The starting design is an antibody Fv that finds no reliable modelled position on its target, a helix-turn-helix domain-containing protein from Listeriaceae.

Target sequence: MDNNLSKEKQLELLDQYFVSTIEALDLLQISKQSFYSLVNREKINRVKKGGAVLYFRDEILERAREQEFLRKKYRPFDY

Starting design: VH: QVQLVQSGAEVKKPGASVKVSCKAFGYNFEGFLIHWVRQAPGQGLEWVGWIEPKYGVTNYAQKFQGRVTMTRDTSISTAYMELSRLRSDDTAVYYCARSRSSLNAYSIWGQGTMVTVSS VL: DIQMTQSPSSVSASVGDRVTIACRASESVSNSLNWYQQRPGKAPQLLIYAASTLRSGVPSRFSGSGSGTDFTLTINSLQPEDFATYYCQQNFRKPPTFGGGTKLEIK

All structures and binding effects here come from computation, not experiment. Residues are numbered sequentially along each chain, and each candidate is compared with the parent sequence, the best design so far.

## Heavy 58 and 59

What comes of T to V at position 58 with N to Y at position 59, in heavy CDR2? The candidate ranks worse and is dropped. Neither it nor the parent sequence docks reliably, so contacts cannot say why.

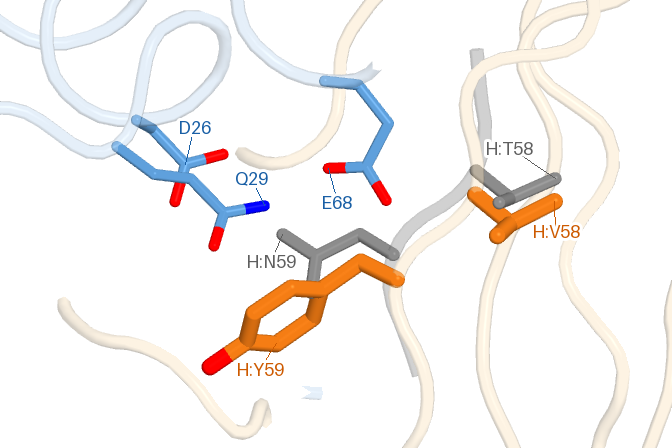
Heavy T to V at 58 and N to Y at 59, old side chains gray and new ones orange, with target D26, Q29 and E68 in blue. Throughout, dashed lines are the polar contacts of just the one model drawn; the text goes by what most predictions agree on, which may be fewer bonds.

## Heavy 55

How does Y to L at position 55, in the same loop, fare? Binding is predicted to be weaker. An aromatic ring is lost, but with the placement still uncertain, its role is unclear.

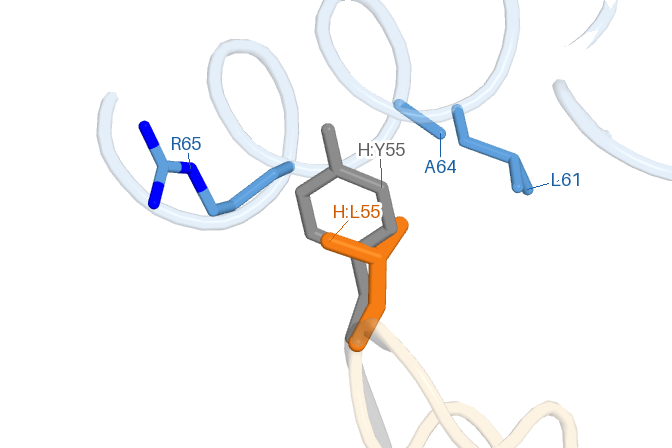
Heavy Y to L at 55, the old binder overlaid on the new pose, with target L61, A64 and R65.

## Heavy 57 and 100

What about V to W at position 57 in heavy CDR2, plus R to N at position 100 in heavy CDR3? This pair ranks worse. No dependable pose emerges, and neither mutation can be singled out.

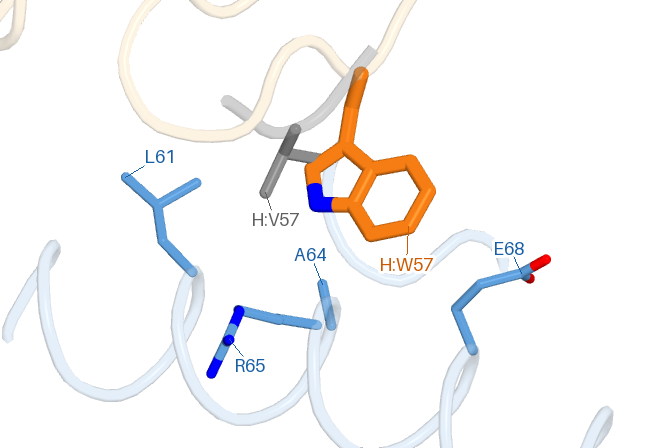
Heavy V to W at 57, with target L61, A64, R65 and E68.

## Heavy 102 and 103

What if heavy CDR3 takes S to A at position 102 and L to Y at position 103? The candidate is predicted to bind more weakly, with no trustworthy contacts to explain it.

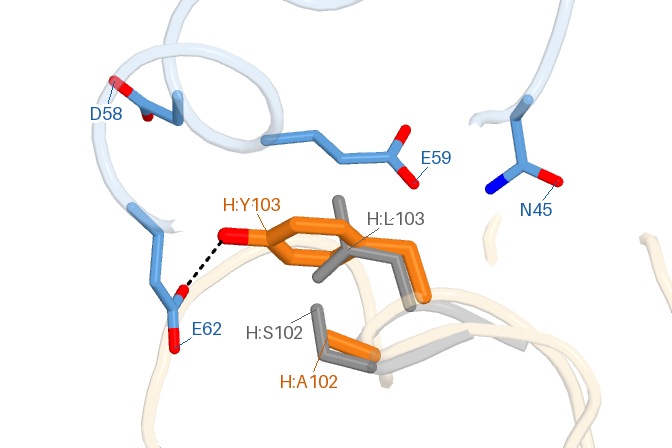
Heavy S to A at 102 and L to Y at 103, the old binder overlaid on the new pose, with target N45, D58, E59 and E62.

## Heavy 57

What does V to E at position 57 do? It ranks worse. A small hydrophobic side chain becomes an acid, but the docking remains too uncertain to supply a reason.

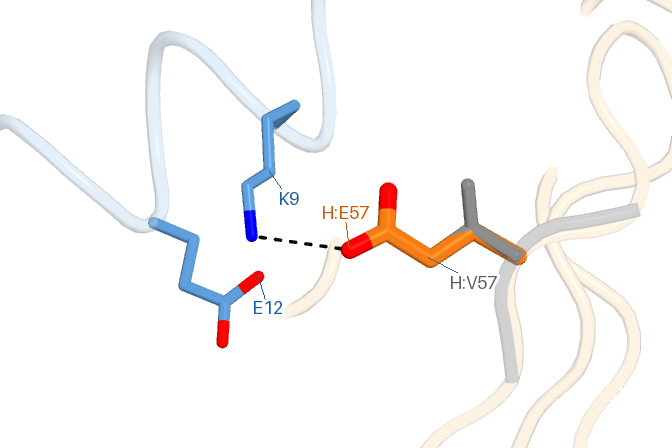
Heavy V to E at 57, the old binder overlaid on the new pose, with target K9 and E12.

## Heavy 100

And R to G at position 100? The ranking hardly moves, and the pose stays unresolved. The arginine seems to contribute little at this stage, and the starting design remains the parent sequence.

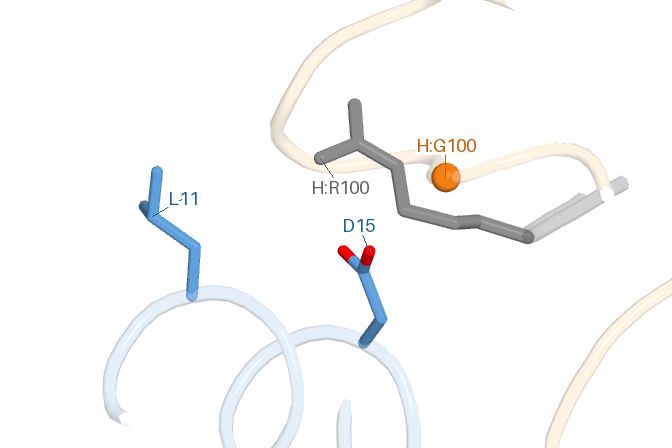
Heavy R to G at 100, with target L11 and D15.

## Heavy 55 again

How does Y to F at position 55 fare? It ranks better and becomes the parent sequence. The binder now has a defined pose, with heavy F55 against target D58, L61, E62 and R65 along one helix. Since leucine ranks below tyrosine, this surface appears to favor a flat aromatic ring, preferably without a hydroxyl.

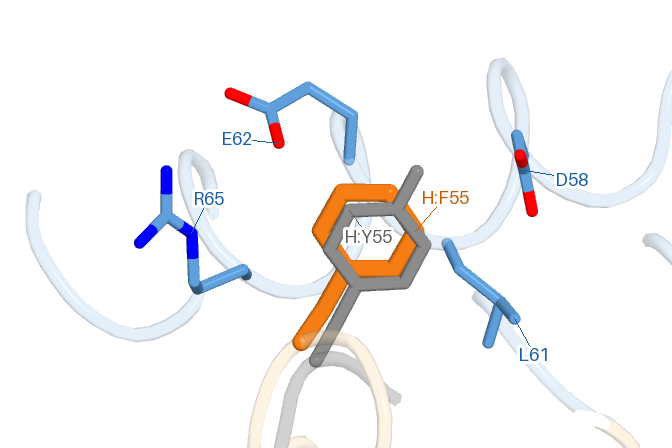
Heavy Y to F at 55, with target D58, L61, E62 and R65.

## Heavy 52 and 101

What follows from E to D at position 52 in heavy CDR2 and S to M at position 101 in heavy CDR3? Tighter binding is predicted, and both carry forward. Heavy D52 keeps the glutamate's contact with target L61 but loses its salt bridge to target R57. Where heavy S101 only grazes target E23, methionine rests against target L11 and makes a backbone hydrogen bond to target D15.

Elsewhere, heavy N28, F32 and R98 gain contacts with target Q16, D15 and E12 respectively, the last a salt bridge. Heavy R100, S102 and L103 lose theirs with target D15, D26 and I22. This rearrangement may explain the gain, which cannot be assigned to either mutation alone.

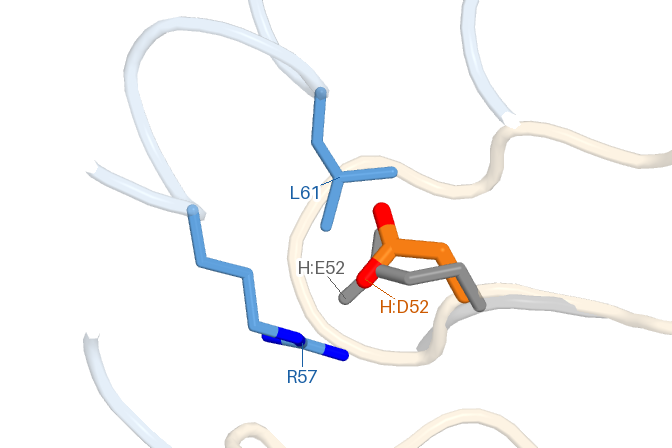
Heavy E to D at 52, with target R57 and L61.

## Heavy 30

What is the effect of E to Y at position 30, in heavy CDR1? The candidate ranks worse. Either residue merely brushes target R57, so the cost may lie elsewhere: heavy N28 and F32 part from target Q16 and D15, and heavy R100 loses its hydrogen bond to the backbone of target E8.

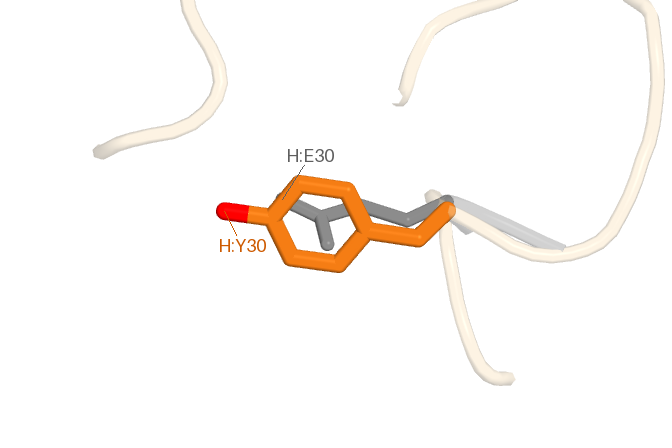
Heavy E to Y at 30, with no target residue close enough to draw.

## Heavy 32

What about F to H at position 32, in the same loop? It is predicted to bind more weakly. Phenylalanine spans target E12, D15 and Q16, whereas the smaller, more polar histidine reaches only E12, suggesting that coverage of this helix matters. The hydrogen bond from heavy R100 to target E8 also goes.

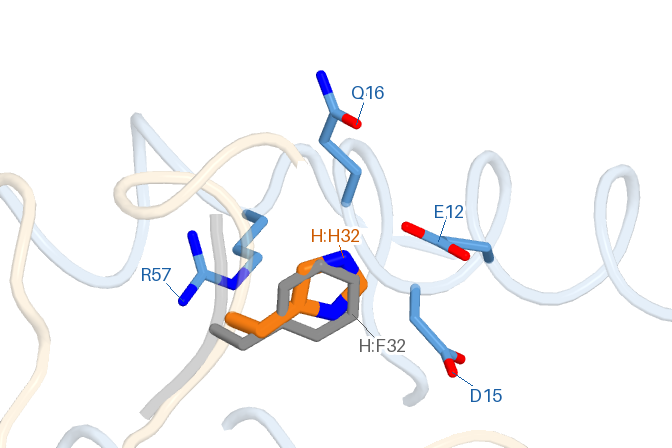
Heavy F to H at 32, with target E12, D15, Q16 and R57.

## Heavy 52

What happens with D to L at position 52? The candidate ranks far worse. Aspartate lies against target L61, but with leucine the binder has no reliable placement. An acid may be needed here because the positive target R57 is nearby.

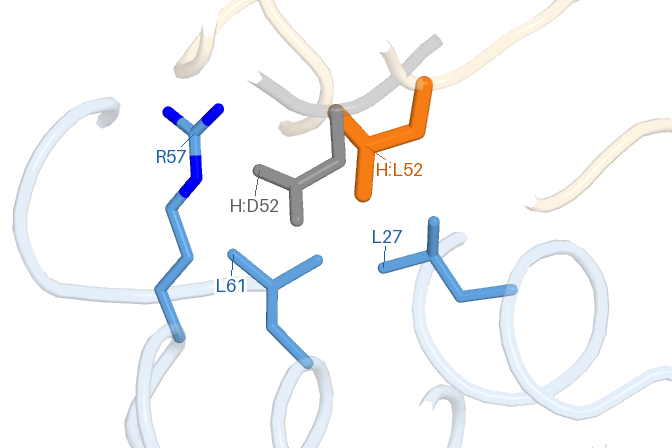
Heavy D to L at 52, with target L27, R57 and L61.

## Heavy 52 again

And D to R at position 52? Predicted binding is far weaker, and the pose that holds heavy D52 against target L61 again becomes uncertain. A long, positive side chain could crowd the site and repel target R57, consistent with a preference for an acid.

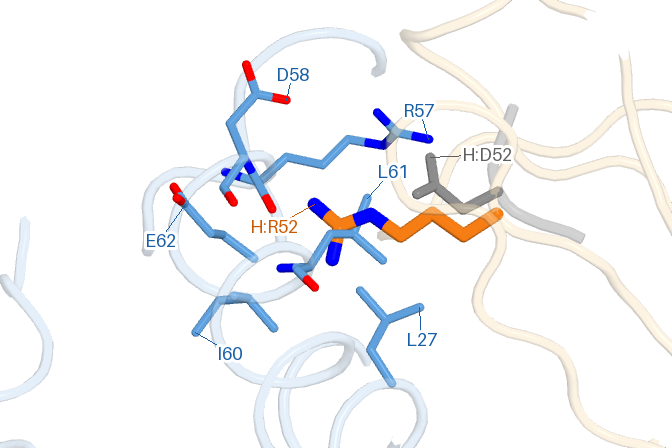
Heavy D to R at 52, overlaid on the earlier pose, with target residues including L27, R57, D58 and L61.

## Heavy 31 and 54

How do G to E at position 31 in heavy CDR1 and K to H at position 54 in heavy CDR2 fare? Together they rank far worse. In the parent sequence, heavy G31 makes a backbone hydrogen bond to target R57 and heavy K54 forms a salt bridge with target D58, while the candidate has no settled pose. Added bulk at 31, lost charge at 54, or both could be responsible.

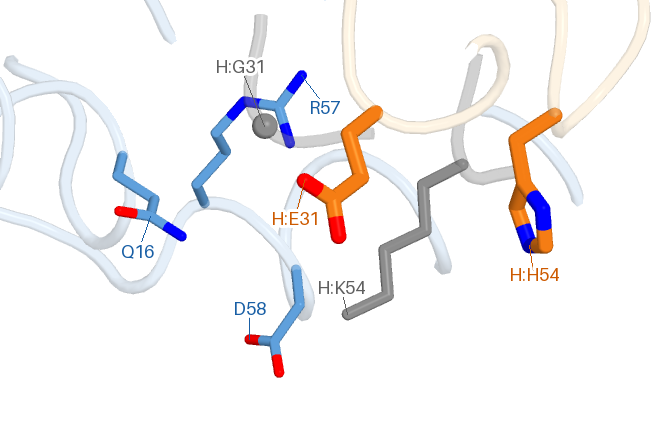
Heavy G to E at 31 and K to H at 54, with target Q16, R57 and D58.

## Heavy 100 again

What does R to L at position 100 bring? The candidate is predicted to bind more tightly and becomes the parent sequence. Arginine's salt bridge and hydrogen bond to target E8 give way to leucine nestling against target E12. Heavy N28 trades packing for a hydrogen bond to target Q16 and heavy S102 reaches target L11, though heavy F32 leaves target D15. Glycine gives no gain in the starting design, so leucine's own packing may matter more than removing the charge.

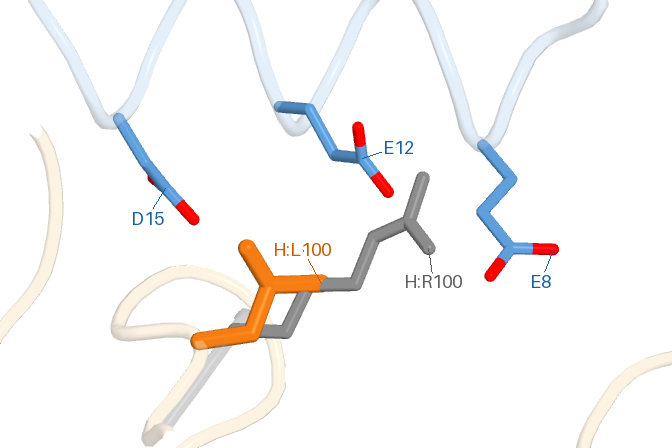
Heavy R to L at 100, with target E8, E12 and D15.

## Heavy 33 and 59

What of L to N at position 33 in heavy CDR1, with N to D at position 59 in heavy CDR2? This candidate ranks far worse and no longer docks reliably. Heavy L33 had leaned on target L27, and heavy N59 had skimmed target D26 and Q29. Losing a hydrophobic contact and bringing two acids together are both plausible causes.

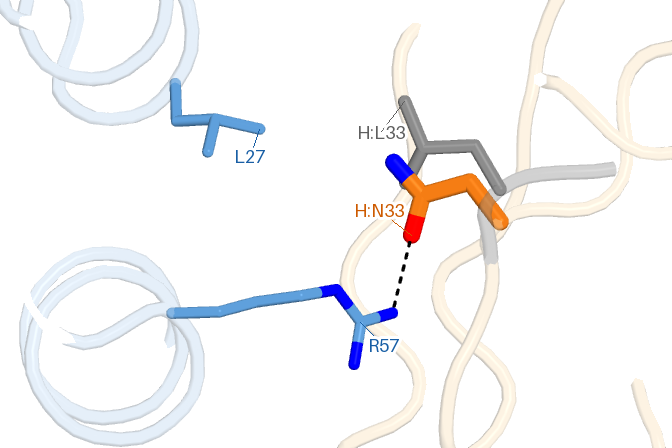
Heavy L to N at 33, with target L27 and R57.

## Heavy 103

Where does L to F at position 103 lead? To weaker predicted binding. Leucine makes glancing contact with target L11, and phenylalanine does no more with target E23. The ring may shift the fit, since heavy S102 leaves target L11 and heavy E30 loses its backbone hydrogen bond to target R57.

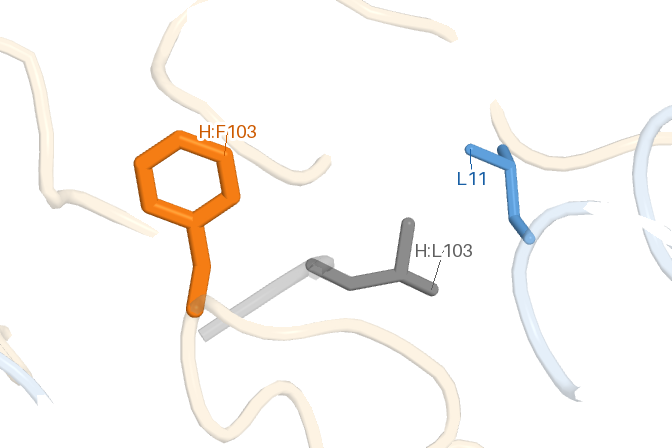
Heavy L to F at 103, with target L11.

## Heavy 99 and 107

What if heavy CDR3 takes S to F at position 99 and S to N at position 107? The pair ranks better, and both are kept. Neither serine has a lasting target contact, nor does heavy F99, but heavy N107 hydrogen bonds to target E8. That bond may help, as might an effect of heavy F99 on loop shape; no candidate separates the two.

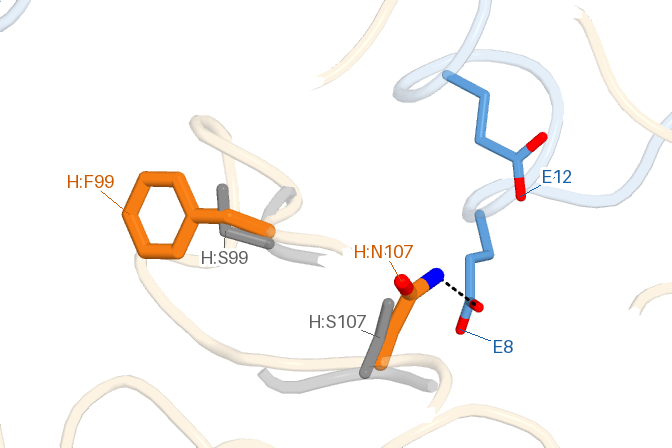
Heavy S to F at 99 and S to N at 107, with target E8 and E12.

## Heavy 32 and 54

How do F to W at position 32 and K to H at position 54 fare? They are predicted to make binding far weaker. Tryptophan keeps phenylalanine's contacts with target E12 and Q16, but histidine scarcely reaches target D58 and the salt bridge disappears. Heavy N28 and N107 also lose their hydrogen bonds to target Q16 and E8. Both candidates with heavy H54 rank far worse, which suggests the lysine matters, although it is never changed alone.

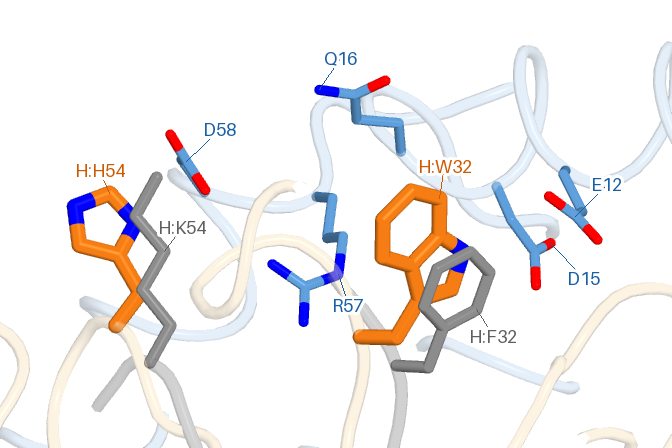
Heavy F to W at 32 and K to H at 54, with target E12, D15, Q16, R57 and D58.

## The resulting design

The best design ranks far better than the start and has a confidently modelled interface. Its heavy chain carries E to D at position 52, Y to F at 55, S to F at 99, R to L at 100, S to M at 101 and S to N at 107.

Final design: VH: QVQLVQSGAEVKKPGASVKVSCKAFGYNFEGFLIHWVRQAPGQGLEWVGWIDPKFGVTNYAQKFQGRVTMTRDTSISTAYMELSRLRSDDTAVYYCARFLMSLNAYNIWGQGTMVTVSS VL: DIQMTQSPSSVSASVGDRVTIACRASESVSNSLNWYQQRPGKAPQLLIYAASTLRSGVPSRFSGSGSGTDFTLTINSLQPEDFATYYCQQNFRKPPTFGGGTKLEIK

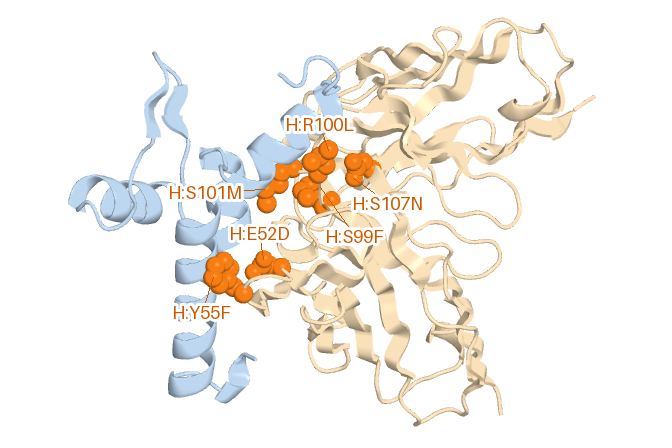
The whole final complex, target pale blue and binder pale orange, with side chains that differ from the start as orange spheres.

## What does this target want from a binder?

The predictions favor hydrophobic side chains laid along the target's helices, bordered by matching charges. In heavy CDR2, that means phenylalanine at 55 against target L61 and its neighbors, lysine at 54 for target D58, and an acid at 52, where aspartate forms a salt bridge with target R57 in the final model. Heavy V57 meets target A64 and R65, and heavy T58 hydrogen bonds to target E68. Heavy L33, W50 and M101 gather around target L27, while heavy E30 and G31 make backbone hydrogen bonds to target R57.

Along the acidic helix from target E8 to Q16, the models favor packing by heavy F32 and L100, hydrogen bonds from heavy N28, S102, N107 and the M101 backbone, and salt bridges from heavy R98 to target E12 and light R55 to target E8.

In the heavy chain, the predictions argue strongly against leucine or arginine at 52, and also against tyrosine at 30, histidine at 32, leucine at 55, glutamate at 57 and phenylalanine at 103. Replacing heavy G31, L33 or K54 looks risky too, though that evidence comes only from paired mutations.